User: What surface of the bacterial anti-sigma factor antagonist does this 68-residue minibinder cover?

Target: MQTLKIMQSMDRDDDTIRILACEGYMNFETYDYAMDIVNRLIQHGINRIVFDLSEVEYISSSGWAVFLGPSNTARSFGGDVKIAAMKDQVKFVFEALELNNVIESYDTVEKAVAAFKKKGN

Starting binder: SDDIEDYIFLLLFVYVMIIKIKRVIKRKEKGSKNEKDKEKIETLKKQYKDFLKEPDELFSYLYRRLFR

Computed backbone of the complex, before any changes:
Amino acid sequence: MQTLKIMQSMDRDDDTIRILACEGYMNFETYDYAMDIVNRLIQHGINRIVFDLSEVEYISSSGWAVFLGPSNTARSFGGDVKIAAMKDQVKFVFEALELNNVIESYDTVEKAVAAFKKKGN
Amino acid sequence: SDDIEDYIFLLLFVYVMIIKIKRVIKRKEKGSKNEKDKEKIETLKKQYKDFLKEPDELFSYLYRRLFR
Repeated sequence: MQTLKIMQSMDRDDDTIRILACEGYMNFETYDYAMDIVNRLIQHGINRIVFDLSEVEYISSSGWAVFLGPSNTARSFGGDVKIAAMKDQVKFVFEALELNNVIESYDTVEKAVAAFKKKGN
Repeated sequence: SDDIEDYIFLLLFVYVMIIKIKRVIKRKEKGSKNEKDKEKIETLKKQYKDFLKEPDELFSYLYRRLFR
């Protein structure tokens, strides 16, 4: 069985930024788990979210949807959902699907956090 | 209800991703020049095969919700 684990933390300097450290597989089996977490954060007013994908081995078509719906919602409240630290094969597929045109991605979590602090989103 | 609508949207999104990756593979095959390009195409083909499995999973879930 493919699994996904998500650990939440706040940025050290700005507790309005939530970091979701992900490990495993993002696919239809794990879609509900991931989507529930991000939607609940946004529903409770936490709309500046960084997914740390450094330990994510694989993202399927349903896995990519986890970032798209919530990013539109977060942006409507002045925030965003950003992704960071994709492994090479995941990043290659991300770029091939041209998802880099609709989801903001960064090489590191620190850069994604800095992007929130620089422009306020 | 709301859950079913979310899964219908997800199914549509999955089909869009399948169509998109298939088109990308076809374009890259026509432009392929070397072994690195062929390796990249094979990676996309493996991903495509995995994407193709998800509509059946989603449809089975929706069917059980609608007709159980």

Advisor: Its two helices lie across the target's Ser60, Ser61 and Ser62 and the largely hydrophobic surface around them, including Phe28, Tyr58, Trp64, Phe92, Val93 and Leu97. Every structure and binding effect here is computed, not measured. Each mutant is made from and compared with the working design, the best binder so far.

User: Is the mutant with valine 14 to arginine and methionine 17 to tyrosine a worse binder than the start?

Advisor: Yes, it is predicted to be far worse. Arg14 hydrogen-bonds to the target's Ser61 but loses valine's packing on Ser62, while Tyr17 keeps methionine's partners. The binder shifts, suggesting that the larger pair fits poorly.

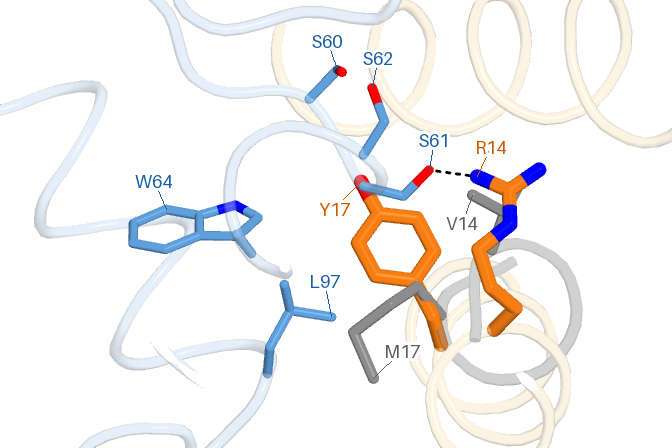
Valine 14 to arginine and methionine 17 to tyrosine, with old side chains gray, new ones orange, and target residues, including Ser61 and Leu97, blue. In every panel, a dashed line is a polar contact in that particular model; the text goes by what most predictions agree on, which may be fewer bonds.

User: Would glutamate 57 to aspartate with leucine 58 to alanine make binding worse or better?

Advisor: Worse, by prediction. Both positions still touch the target's Phe28, but the shorter side chains may cover its ring less well.

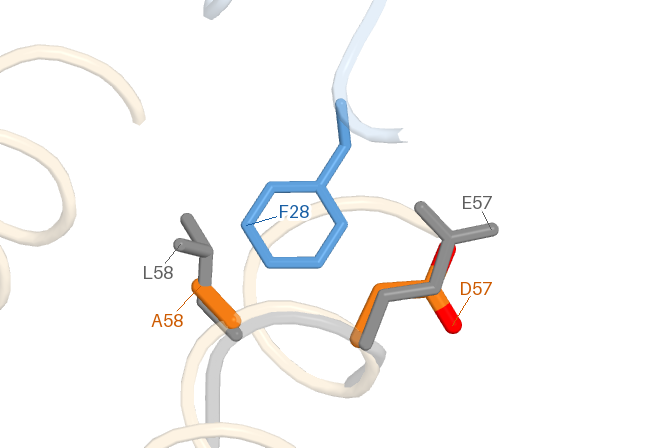
Glutamate 57 to aspartate and leucine 58 to alanine, beside target Phe28.

User: Any binding benefit from glutamate 54 to arginine with tyrosine 61 to glutamate?

Advisor: None, the pair is a large predicted liability. Glu54 hydrogen-bonds to the target's Ser60, Ser61 and Ser62, whereas Tyr61 only grazes target Phe28. The mutant cannot be placed reliably. Losing a carboxylate suited to those serines is a plausible cause, though neither mutation is tested alone.

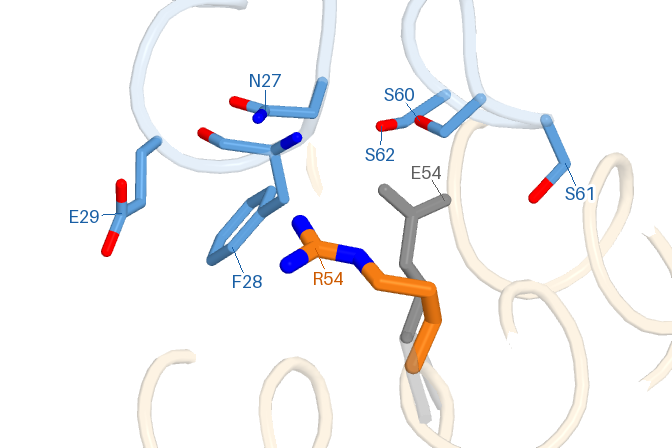
Glutamate 54 to arginine, laid onto the earlier pose, near target Phe28 and Ser60 to Ser62.

User: Does phenylalanine 51 to alanine weaken binding?

Advisor: No, predicted binding improves, and this becomes the working design. Phe51 lies against the target's Ser60, Ser61 and Leu97, while alanine just brushes Ser61. The ring may crowd this spot: without it, binder Lys28 reaches target Phe92 and binder Lys46 reaches target Tyr58, although hydrogen bonds to the target's Tyr58 and Ser61 disappear.

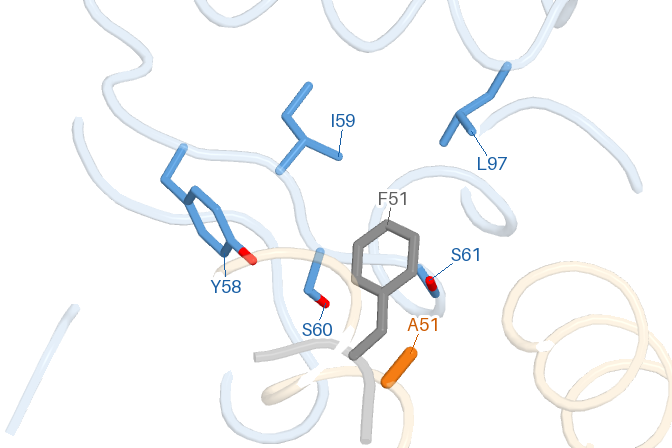
Phenylalanine 51 to alanine, near target Ser60, Ser61 and Leu97.

User: Would alanine 51 to glycine be worse or better?

Advisor: Worse, in the model. Either residue only skims target Ser61, but binder Lys20 loses its salt bridge to target Glu98. Glycine's flexibility may also loosen a helix that alanine supports.

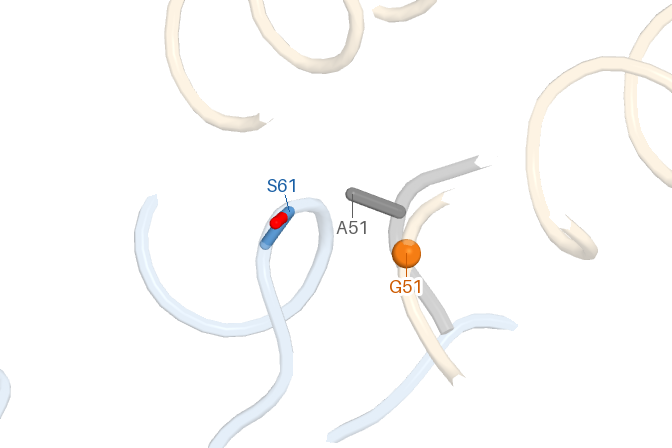
Alanine 51 to glycine, beside target Ser61.

User: Any benefit from glutamate 57 to glycine?

Advisor: No predicted benefit, and no harm. Packing against target Phe28 nearly vanishes, so that glutamate contact seems to contribute little. The working design keeps Glu57.

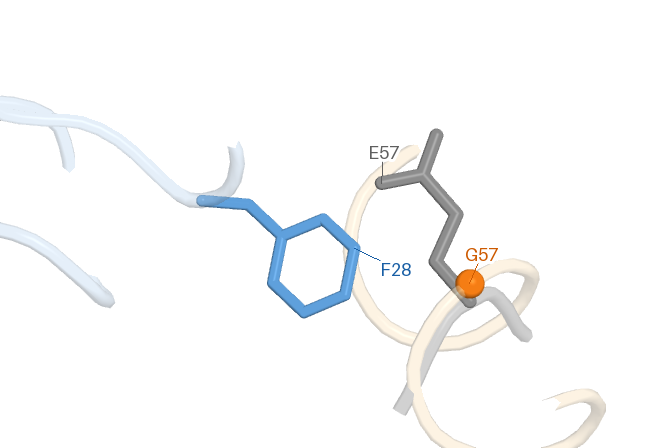
Glutamate 57 to glycine, beside target Phe28.

User: Is the mutant with leucine 44 to asparagine and alanine 51 to methionine worse than the working design?

Advisor: Yes, its computed binding is far worse. Met51 adds contacts with the target's Tyr58, Ser60 and Val93, but binder Gln47 loses its hydrogen bond to the backbone of target Ile59. Asn44 puts a polar amide where leucine meets target Phe92. Renewed crowding, a poorer hydrophobic match or both could be responsible.

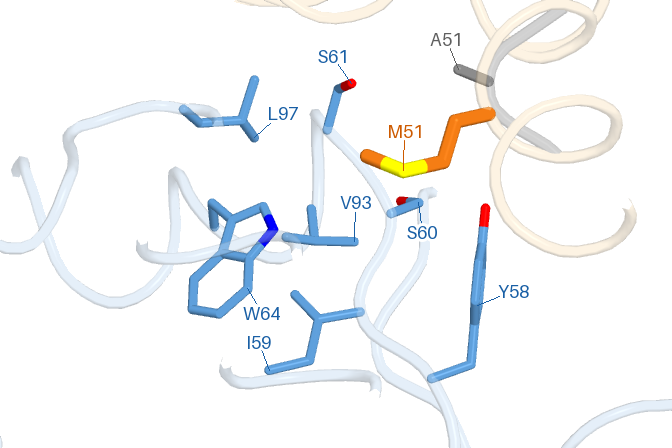
Alanine 51 to methionine, with the old binder laid onto the new pose, near target Tyr58, Ser61 and Val93.

User: Would aspartate 6 to tyrosine with valine 14 to tyrosine hurt or help?

Advisor: The pair is expected to hurt. Position 6 goes from no lasting contact to grazing the target's Tyr31 and Met35. Tyr14 touches target Ser61 as well as Ser62, but binder Met17 leaves target Leu97. As with arginine, position 14 may lack room for a large side chain.

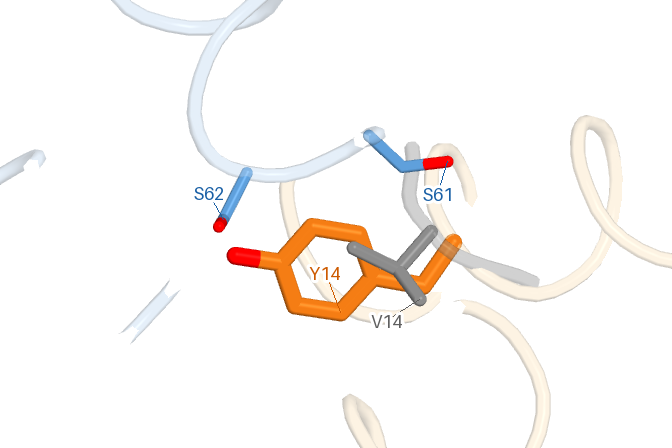
Valine 14 to tyrosine, beside target Ser61 and Ser62.

User: Any gain from leucine 10 to tryptophan with glutamine 47 to alanine?

Advisor: None, modelled binding is far worse. Trp10 adds contact with the target's Phe28 and a hydrogen bond to its Ser62 backbone. Ala47, however, hardly reaches target Tyr58 and gives up glutamine's hold on Val93 and the Ile59 backbone. That loss may outweigh the gains, or tryptophan may itself be too bulky.

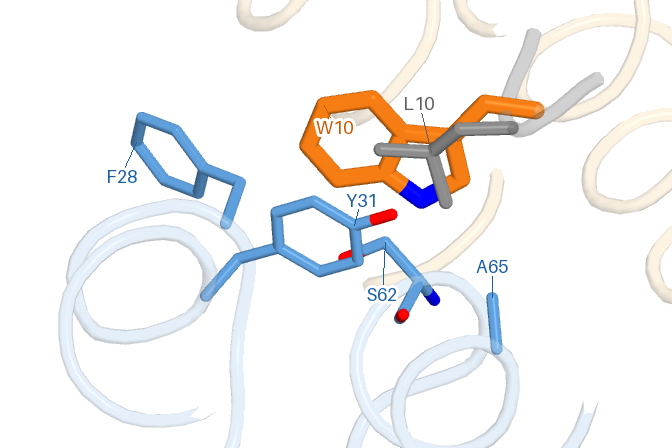
Leucine 10 to tryptophan, near target Phe28, Tyr31 and Ser62.

User: Is the lysine 28 to glutamine mutant worse at binding?

Advisor: No, it is predicted to be equivalent, and is not kept. Glutamine drops lysine's contact with target Phe92, which therefore looks dispensable.

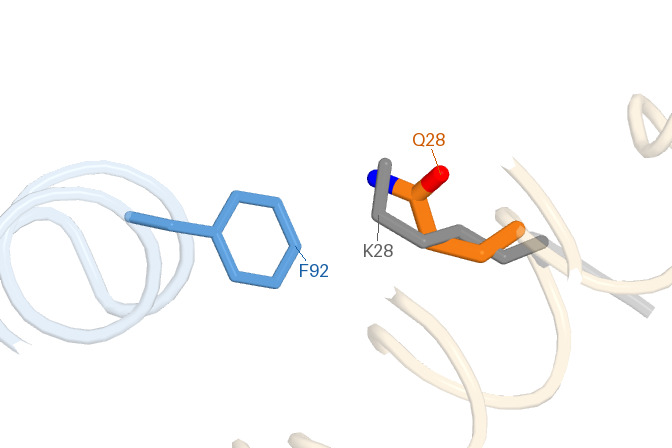
Lysine 28 to glutamine, near target Phe92.

User: Would phenylalanine 13 to valine with glutamate 57 to tyrosine be worse or better?

Advisor: Neither, by prediction, so the working design stands. Val13 keeps the target's Ala65 and Leu68 but loses Trp64, and Tyr57 rests on target Phe28 as glutamate does. Both mutations may be tolerated, or their effects may cancel.

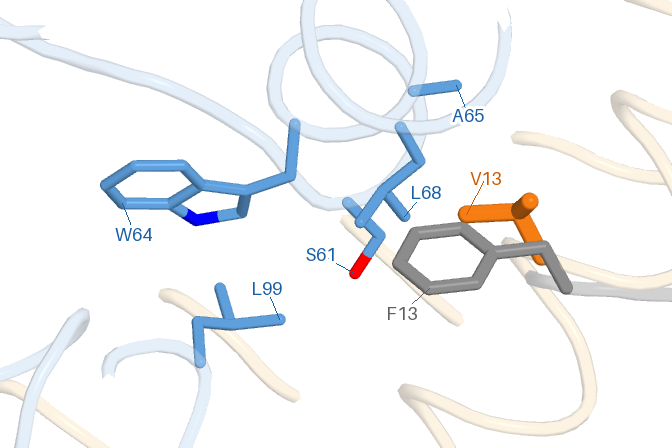
Phenylalanine 13 to valine, near target Trp64, Ala65 and Leu68.

User: Any binding benefit from leucine 10 to glutamine?

Advisor: Neither benefit nor harm is expected, and leucine stays. Glutamine still meets target Tyr31 and trades packing on Ser62 for a hydrogen bond to its backbone. That may offset the lost bond between binder Tyr7 and target Asp32.

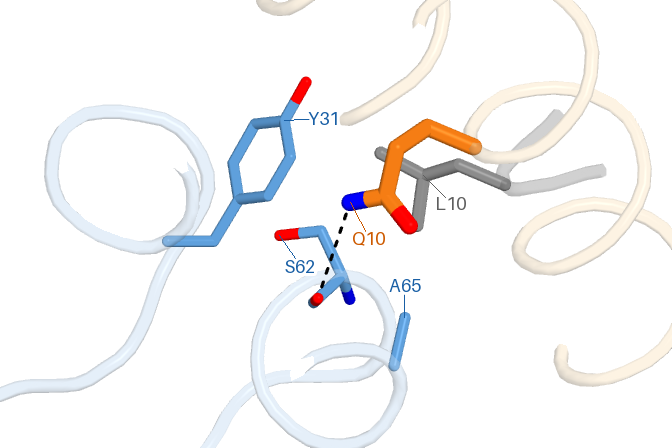
Leucine 10 to glutamine, near target Tyr31 and Ser62.

User: Is binding worse with phenylalanine 13 to tryptophan and glutamate 54 to threonine?

Advisor: Yes, far worse in the prediction. Phe13 normally lies on the target's Trp64, Ala65 and Leu68, and Glu54 bonds to its serines, but the mutant has no dependable pose to compare. Threonine may be too short to replace glutamate, though tryptophan's bulk could also matter.

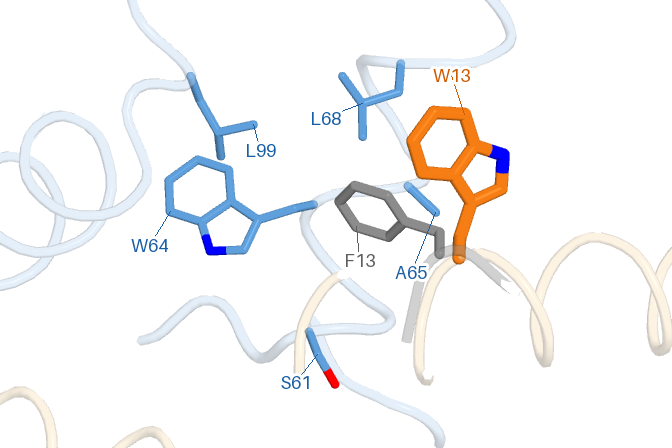
Phenylalanine 13 to tryptophan, near target Trp64, Ala65 and Leu68.

User: Would glutamine 47 to phenylalanine with glutamate 57 to lysine make binding worse or better?

Advisor: Better, as computed, and both enter the working design. Phe47 gives up the hydrogen bond to the target's Ile59 backbone, but keeps Tyr58 and Val93 and extends to Ser60, Ser61, Trp64 and Leu97. Lys57 stays on target Phe28 and forms a salt bridge with Glu29. Filling a largely hydrophobic hollow and pairing opposite charges could both help, but their shares cannot be separated.

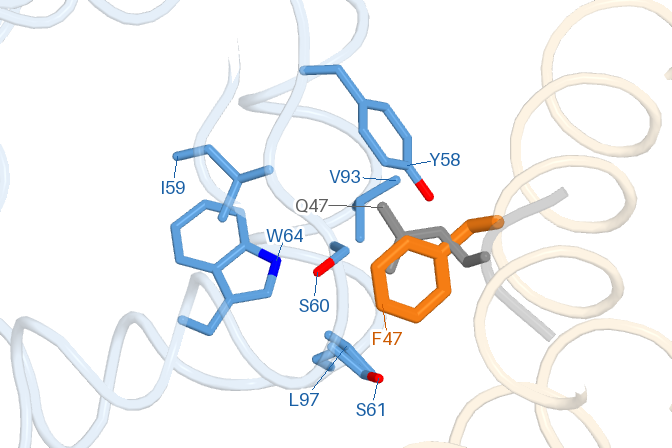
Glutamine 47 to phenylalanine, among target Tyr58, Trp64, Val93 and Leu97.

User: Any benefit from phenylalanine 13 to tyrosine with phenylalanine 47 to glycine?

Advisor: None, they are a severe predicted liability. Tyr13 gains a hydrogen bond to the target's Ser61 backbone but loses Trp64. Gly47 retains only a faint touch on target Tyr58, probably leaving the hollow empty.

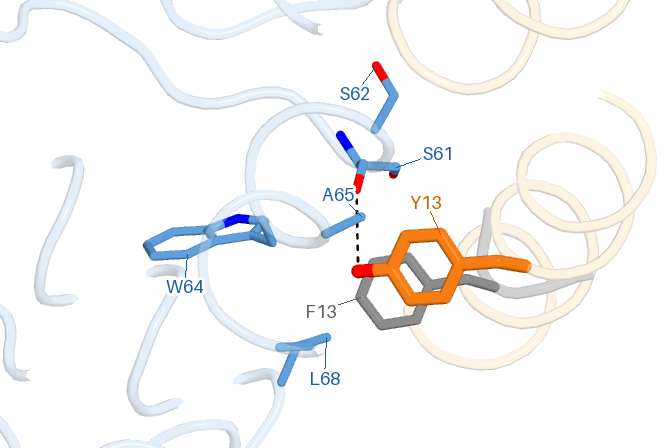
Phenylalanine 13 to tyrosine, near target Ser61, Trp64 and Leu68.

User: Is the leucine 58 to tyrosine mutant a poorer binder?

Advisor: Yes, it is modelled as worse. The tyrosine keeps target Phe28 and also reaches Ser62, but binder Tyr61 loses its own contact with Phe28. The larger ring may disturb the packing there.

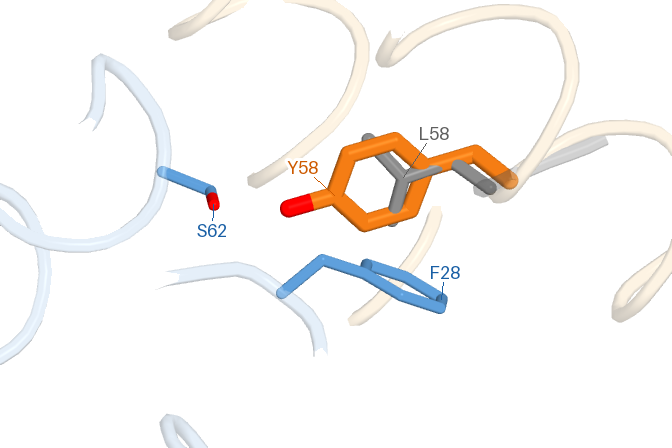
Leucine 58 to tyrosine, beside target Phe28 and Ser62.

User: Would threonine 43 to isoleucine with lysine 46 to aspartate hurt or help?

Advisor: They are predicted to help, and both join the working design. Ile43 meets the target's Gln89 and Phe92, as threonine does, while Asp46 drops lysine's glancing contact with target Tyr58. Isoleucine may suit the aromatic ring better, but the contacts alone do not explain the gain.

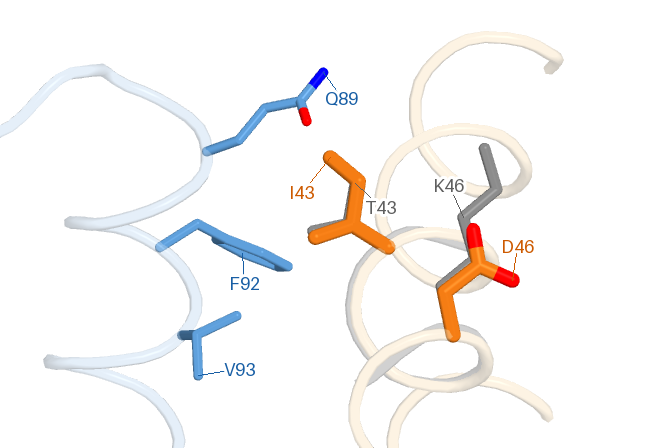
Threonine 43 to isoleucine and lysine 46 to aspartate, with target Gln89, Phe92 and Val93.

User: Any gain from methionine 17 to leucine?

Advisor: No computed gain and no loss, so methionine stays. Leucine keeps the target's Ser61 and Leu97 and adds Trp64, while binder Leu10 leaves target Phe28. Either hydrophobic side chain seems to serve.

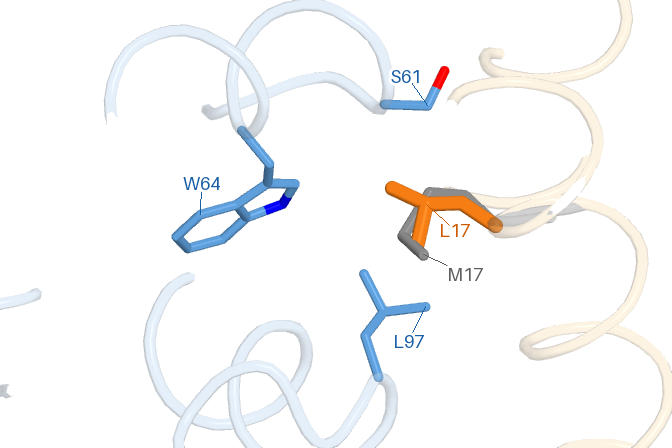
Methionine 17 to leucine, near target Ser61, Trp64 and Leu97.

User: Which design is best overall?

Advisor: The one carrying threonine 43 to isoleucine, lysine 46 to aspartate, glutamine 47 to phenylalanine, phenylalanine 51 to alanine and glutamate 57 to lysine. It is predicted to bind far better than the start, with a confidently modelled interface.

Final binder: SDDIEDYIFLLLFVYVMIIKIKRVIKRKEKGSKNEKDKEKIEILKDFYKDALKEPDKLFSYLYRRLFR

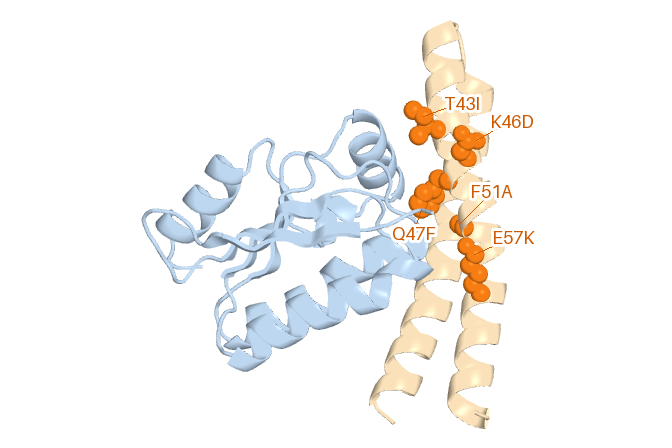
The final complex, with the target pale blue, the binder pale orange and side chains that differ from the start as orange spheres.

User: What does this target want from a binder?

Advisor: The predictions favor a polar anchor surrounded by hydrophobic packing. Binder Glu54 bonds to the target's serines, and Phe47 fills the space among the target's Tyr58, Trp64, Val93 and Leu97. Position 51 prefers small, helix-friendly alanine, the only improvement isolated by a single mutation. The favored design also sets Ile43 and Leu44 against target Phe92, Leu58 against target Phe28, and Lys57 beside target Glu29.

Binder positions 10, 13, 17, 28 and 57 tolerate some substitutions. The predictions disfavor glycine or bulk at 51 and tyrosine at 58. On the less certain evidence of paired mutations, they also argue against replacing Glu54, enlarging Val14, making position 44 polar or shrinking position 47.